A protein surface that mixes leucines and methionines with charged lysines poses a chemical problem: a binder has to cover the greasy side chains while leaving the charges with water or a partner. The surface here belonged to a PIN domain-containing protein from Bacteroidota, and the binder was a helical miniprotein of 74 residues. All structures and effects on binding described here were computed by a structure prediction model, and none was measured in a laboratory.

Target sequence: MIYLLDTHILIWSLMYSSKLSDNCLEILKNKKNTIFVSAISFWEISLKHSLNKLEILGLMPDVFPELAIKAGYELLPLLPNEVANYHHLKATWHKDPFDRMLIWQAIQKNITLITKDENINKYQSAGLKVVW

Starting binder: MTEAERRARDVNRELRRAERQVDEILKAGDAWKARRHVRAQEVRIKYMAGGDPELEAALAALVDRLLRLVRAAE

The predicted pose of the binder on its target:
């Protein structure tokens, strides 16, 4: 199965695994699953760090792509057409541009998003698949 | 104490702490968590080492040893 992590799940899976649900842990531990991390998540971490709104054990944002690779995750690039097509995401239930772009990328690629966020669950009506 | 001496003391303390934490996770039987903890501590302590080649070598040696213990537990 193929999964995409939201930014919080990425961070928790690397450093705070006790915050993950049992189902999420089962998915991440199954070597037959492919786990993607989007370029959007690294941008979110870097931006929030620069705004002093995110601190993760004193780590610089620069290390997270390498850490994700070492954890066995695949890196998912953000393609120009994916970004340009974002305006087709009609649901406007929340305003976080990082979450909305992750949702859109997941919908376009038909990838299940791992997330705990209730606001993201509302996008299931727009074709998003979610698990927690 | 010089900046270099403080850096070495702090890094060496964190190396010992990371080793104890990984040993505890392995004793609890969670090799998956242990591997992730090794990798998280590797990148954190490398940042603390600030490019000091002796401290980076000590870190690399610890990481190599801990990953072998993790593989043996998998």
């Amino acid at each position: 199965m193929i999964y995409l992590l939201d930014t919080h799940i990425l961070i928790w899976s690397l450093m705070y695994s006790s915050k993950l649900s049992d189902n999420c842990l089962e998915i991440l531990k199954n070597k037959k699953n492919t786990i993607f991390v989007s370029a959007i998540s690294f941008w979110e971490i870097s931006l929030k760090h620069s705004l002093n709104k995110l601190e993760i054990l004193g780590l610089m944002p620069d290390v997270f792509p390498e850490l994700a690779i070492k954890a066995g995750y695949e890196l998912l690039p953000l393609l120009p057409n994916e970004v340009a097509n974002y305006h087709h995401l009609k649901a406007t239930w929340h305003k976080d541009p990082f979450d909305r772009m992750l949702i859109w990328q997941a919908i376009q690629k038909n990838i299940t998003l791992i997330t705990k966020d209730e606001n993201i669950n509302k996008y299931q009506s727009a074709g998003l698949k979610v698990v927690w | 104490m010089t900046e270099a001496e403080r850096r070495a003391r702090d890094v060496n303390r964190e190396l010992r702490r990371a080793e104890r934490q990984v040993d505890e996770i392995l004793k609890a039987g969670d090799a998956w968590k242990a591997r992730r903890h090794v990798r998280a501590q590797e990148v954190r302590i490398k940042y603390m080492a600030g490019g000091d080649p002796e401290l980076e070598a000590a870190l690399a040696a610890l990481v190599d040893r801990l990953l072998r213990l993790v593989r043996a537990a998998e």

The binder met the target through its second helix, with contacts running from W32 to Y47. Each candidate carried one mutation in the binder and was compared with the template, meaning the best design up to that point.

R39I ranked about level with the starting template. The arginine, in helix 2, had rested against target K70, bringing positive charges close together. Isoleucine removed that pairing and touched both K70 and A71 of the target, so relieving the charge was apparently not enough by itself. The mutation was not kept.

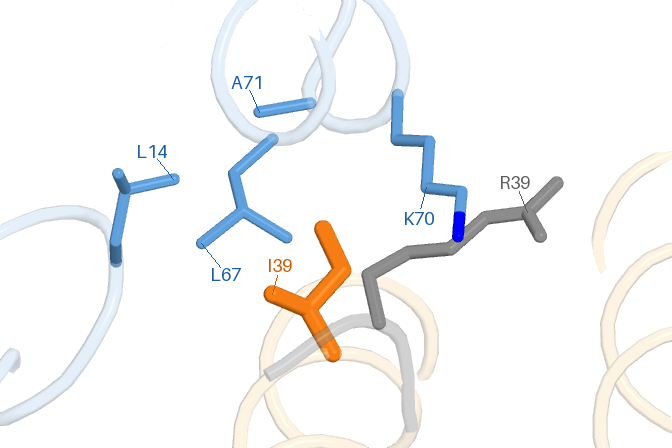
R39I beside target L14, L67, K70 and A71, with the old side chain gray, the new one orange and target residues blue. Here and below, any dashes link polar atoms that lie close in one sampled model; the text goes by what most predictions agree on, which may be fewer bonds.

E42W scored below the template. The glutamate, also in helix 2, had formed a salt bridge with target K70, whereas the tryptophan could not be placed reliably. Trading a complementary charge for a bulky neutral ring was the likely cost, and E42 stayed.

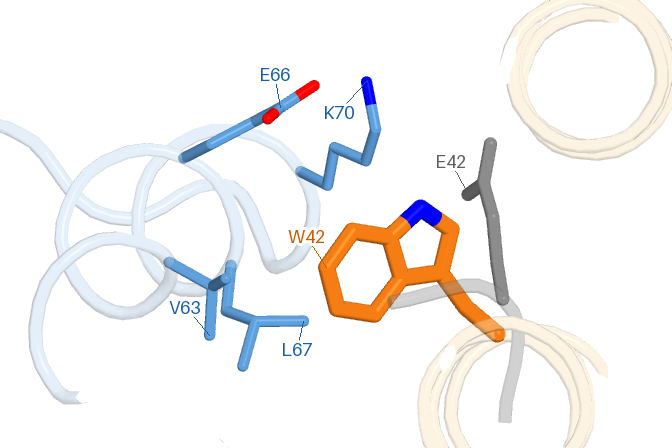
E42W with target V63, E66, L67 and K70.

For R36V, the predicted effect was negative. From helix 2, the arginine had donated a hydrogen bond to the backbone of target A71. Valine's position was uncertain, but its short hydrocarbon side chain cannot make such a bond, which may explain the decline.

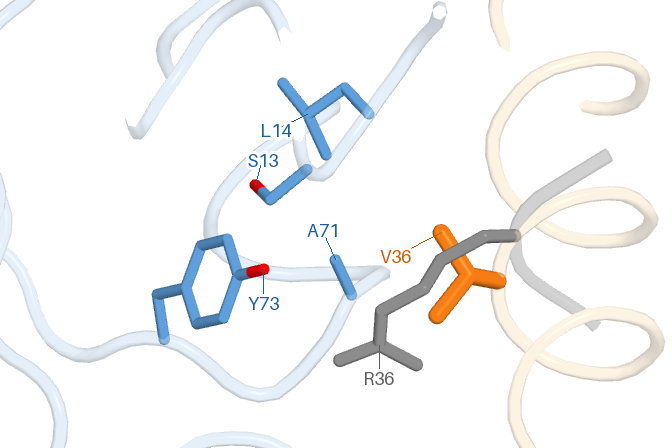
R36V near target S13, L14, A71 and Y73.

The W32D candidate was expected to be a weaker binder. Near the start of helix 2, the tryptophan had lain against target L25, L28 and K29. Aspartate had no dependable modelled position, and a small charged group was presumably a poor substitute for a broad ring over leucines.

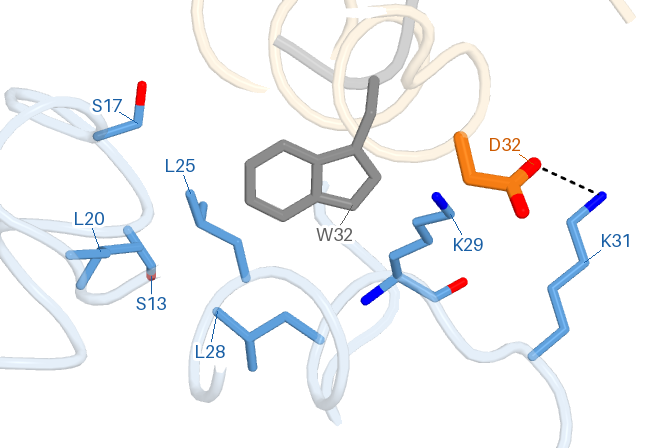
W32D among target S13, S17, L20, L25, L28 and K29.

R39Y ranked better and became the template. Tyrosine kept the contact with target K70 while removing the like charge. Since isoleucine had also removed the charge without benefit, the gain may have come from the aromatic ring, whose flat face suits both the hydrocarbon stem and the charged tip of a lysine.

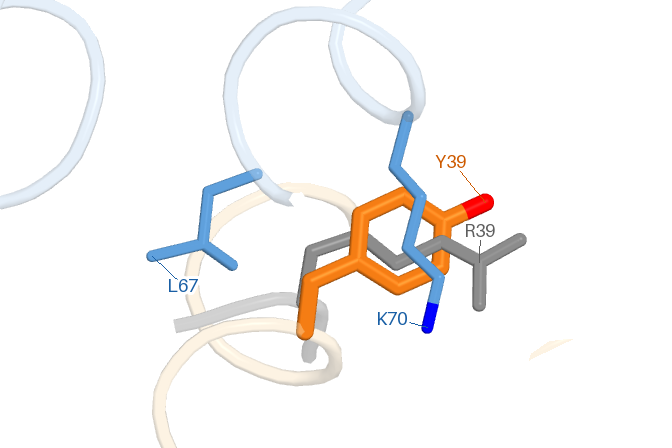
R39Y alongside target L67 and K70.

W32Q scored far below the new template. Here the tryptophan had touched target S13 as well as L25, L28 and K29, and glutamine's placement was unresolved. A neutral polar residue had now lost ground just as a charged one had, pointing to the missing nonpolar surface as the shared cause.

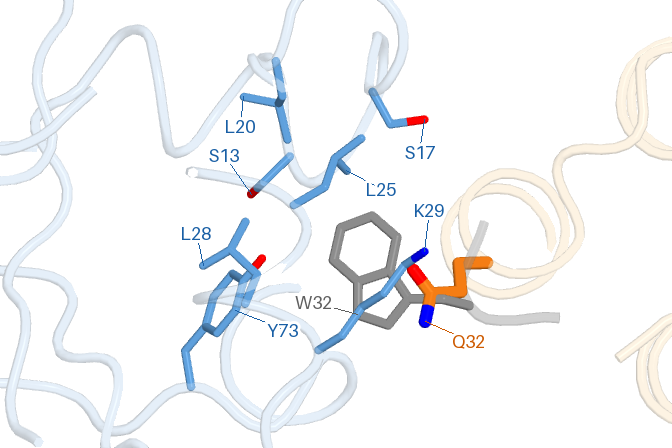
W32Q with target S13, L25, L28, K29 and their neighbours.

D30T had a negative predicted effect. In the template, this aspartate in the loop before helix 2 made a salt bridge with target K29. The model gave no trustworthy position for threonine, which is polar but uncharged and probably could not replace that attraction.

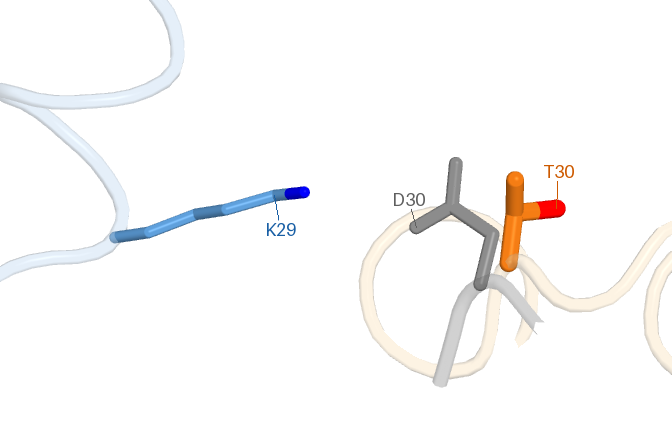
D30T next to target K29.

With N12D, the ranking was essentially unchanged, and the template was retained. Neither asparagine nor aspartate at this helix 1 position made a consistent contact with the target, so the added negative charge seemed to have nothing to act on.

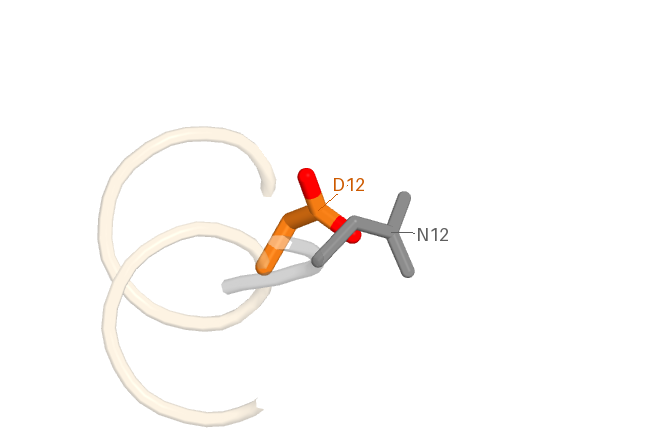
N12D, with no target residue close enough to be drawn.

K33Q scored about the same as the template and was not adopted. The helix 2 lysine only grazed target S17, and glutamine did likewise. So marginal a contact appeared to have no particular need for a positive charge.

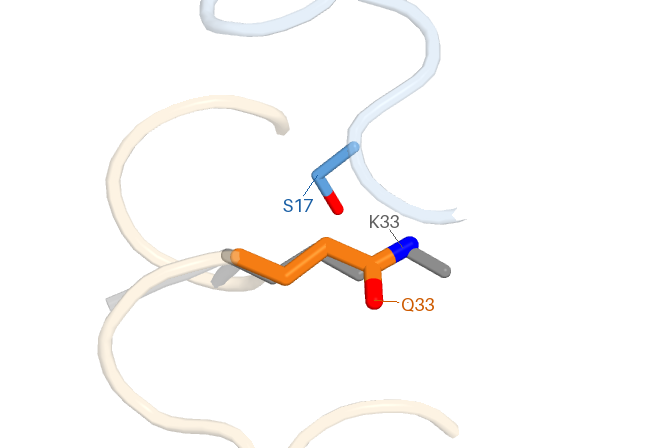
K33Q beside target S17.

The predicted effect of E56L was neutral, and E56 remained. This position lay in helix 3, where neither side chain engaged the target in a lasting way. Even a switch from charged to greasy seemed to matter little outside the interface.

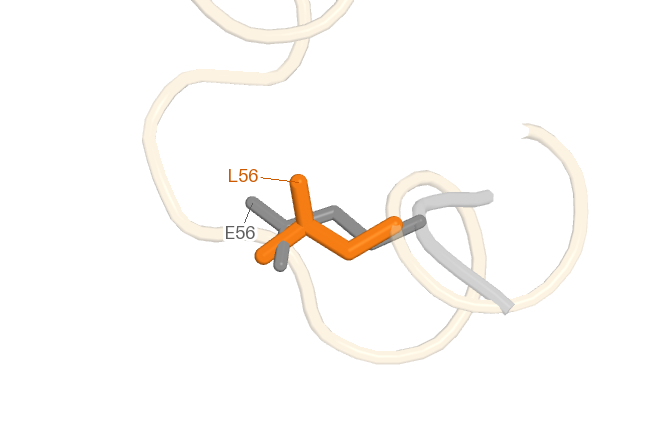
E56L, with no target residue within drawing range.

R36K ranked worse. In this template the arginine hydrogen-bonded to the backbone at target S13 and A71, while the lysine could not be located with confidence. Because lysine preserves the positive charge, the result suggested a need for arginine's flat guanidinium group, which can donate hydrogen bonds in several directions at long reach.

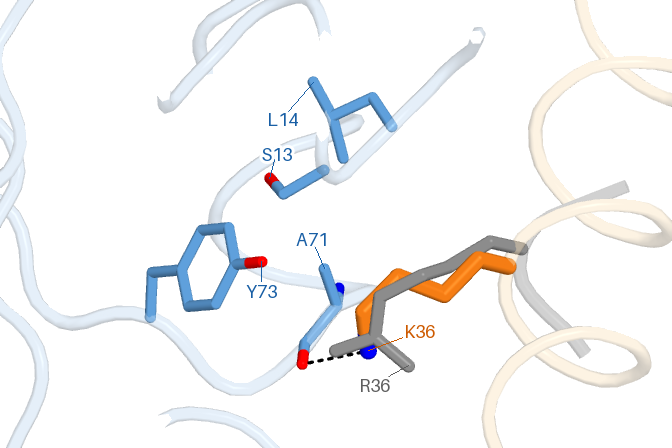
R36K among target S13, L14, A71 and Y73.

The R36L candidate was expected to be a far weaker binder. Leucine has no side-chain donor for the bonds that arginine made to the backbone of target S13 and A71, and its own placement was uncertain. As with valine, hydrocarbon apparently could not compensate for those polar interactions.

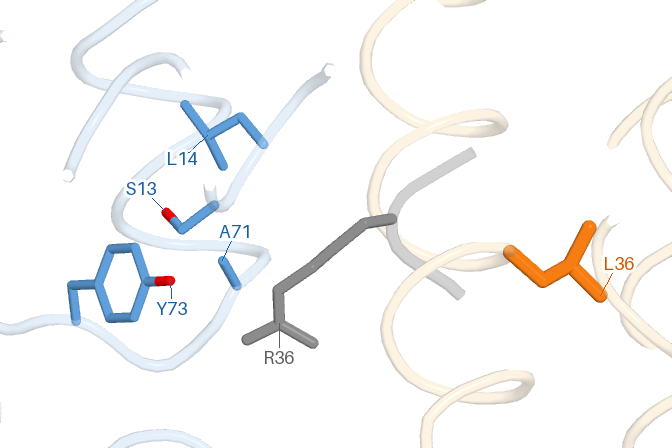
R36L laid onto the earlier design's pose, with target S13, L14, A71 and Y73.

D30Y ranked far worse than the template. Tyrosine gave up the loop's salt bridge to target K29 and had no well-defined position. Both replacements at this site removed the negative charge, and the steeper fall here might reflect the added difficulty of fitting a large ring into the loop.

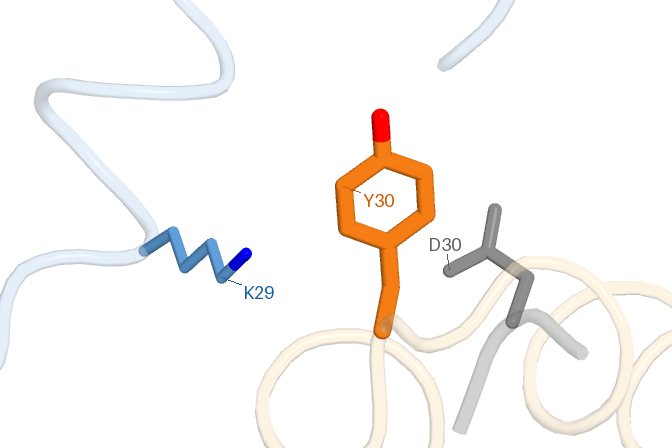
D30Y near target K29.

A40V scored far above the template and was carried forward together with Y39. Alanine, in the middle of helix 2, had reached only target M15, while valine touched both L14 and M15. Its extra methyl groups probably filled spare room against these nonpolar side chains and shielded them from water.

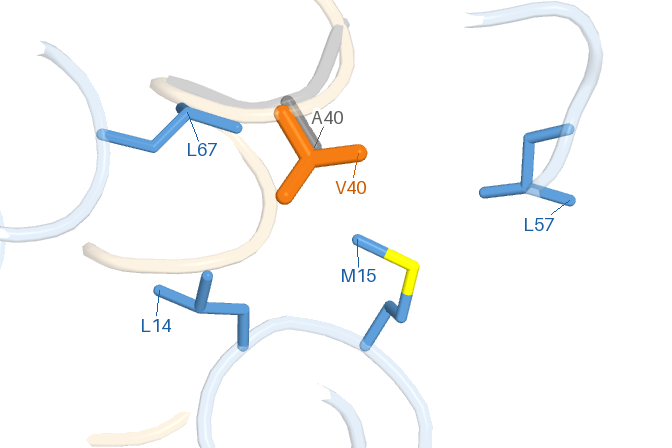
A40V with target L14, M15, L57 and L67.

For R36F, the predicted effect was strongly negative. The arginine in the updated template still bonded to the backbone of target A71, and the phenylalanine could not be reliably positioned. Its ring is flat like a guanidinium group but lacks the donors, which supported the view that this site depended on arginine's hydrogen bonding.

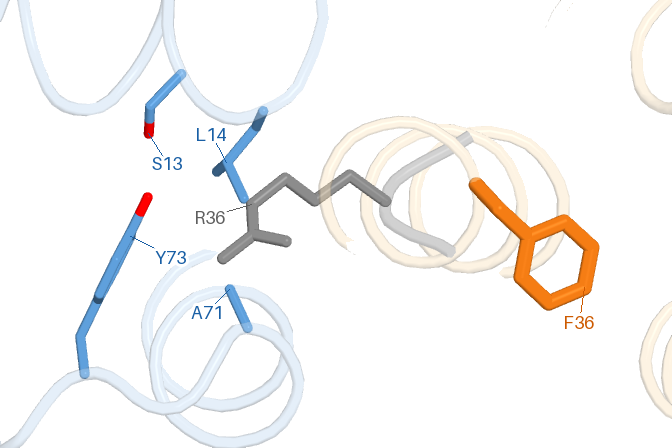
R36F laid onto the earlier design's pose, near target S13, L14, A71 and Y73.

V40F ranked worse, so valine stayed. Phenylalanine kept the contact with target M15 and extended to L57 and L59, but lost target L14. Taken together, alanine, valine and phenylalanine suggested a space best suited to a medium-sized side chain, with contact to L14 perhaps worth more than a longer reach.

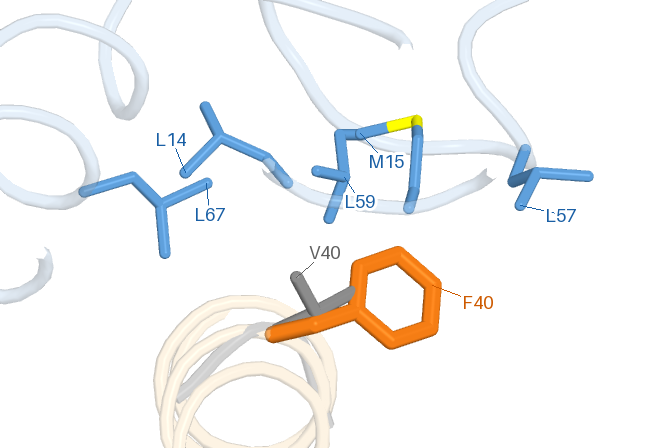
V40F among target L14, M15, L57, L59 and L67.

K33L scored below the template and was set aside. Leucine brushed target S17 as lightly as lysine had, and elsewhere binder Y47 gained a contact with target V63. These contacts did not explain the decline. Given that glutamine had been tolerated, the position may simply favor a polar residue.

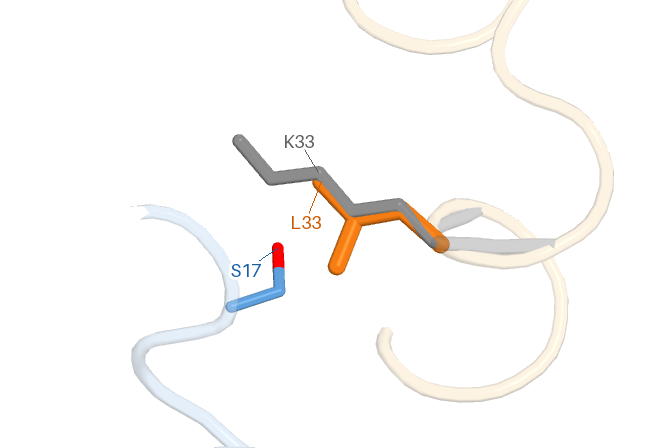
K33L alongside target S17.

The V43F candidate was expected to be a stronger binder and became the template. Valine, in helix 2, had touched target V63 and L67. Phenylalanine kept both and also reached target E66 and K70, although binder R44 lost its contact with target L59. Broader coverage of the target helix, possibly including the hydrocarbon stems of its charged residues, seemed to outweigh that loss.

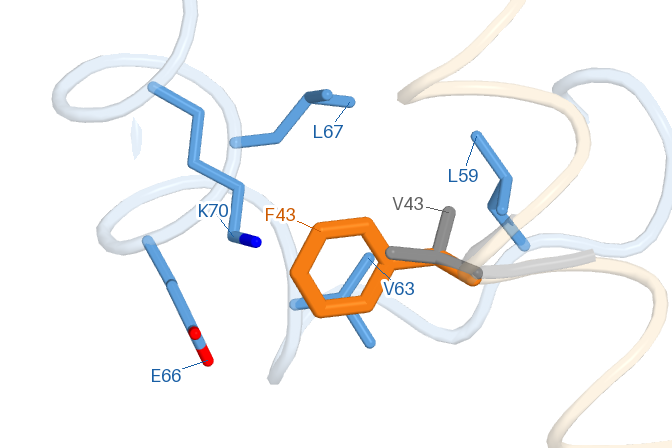
V43F with target L59, V63, E66, L67 and K70.

The best design overall combined R39Y, A40V and V43F. It ranked far better than the start, and its interface was predicted with confidence.

Final binder: MTEAERRARDVNRELRRAERQVDEILKAGDAWKARRHVYVQEFRIKYMAGGDPELEAALAALVDRLLRLVRAAE

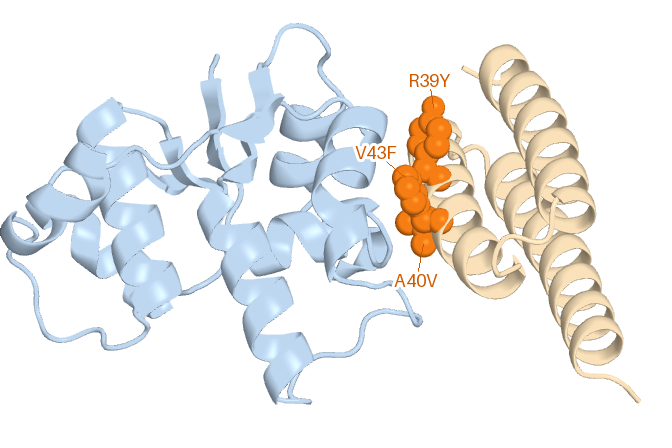
The whole final complex, with the target pale blue, the binder pale orange and the side chains changed by R39Y, A40V and V43F as orange spheres.

Against this target, the predictions favored a helix that presents nonpolar side chains matched in size to each patch. That meant tryptophan at binder position 32 over target L25, L28 and K29, a compact valine at 40 against target L14, M15 and L67, and phenylalanine at 43 across target V63, E66, L67 and K70. At 39, tyrosine suited target K70 better than arginine or isoleucine did. Binder R44 and Y47 completed the final interface at target L57 and M60, respectively, though neither was varied.

The predictions also favored specific polar partners: arginine at 36 for the backbone of target A71, and aspartate at 30 for target K29. Glutamate at 42 was preferred to tryptophan in the starting design, although its salt bridge was not among the final contacts. The changes to avoid, by these rankings, were replacing R36 even with lysine, removing the charge at 30, putting a smaller polar residue at 32, enlarging 40 to phenylalanine and placing leucine at 33. The mutations at 12 and 56, outside the interface, offered no predicted benefit.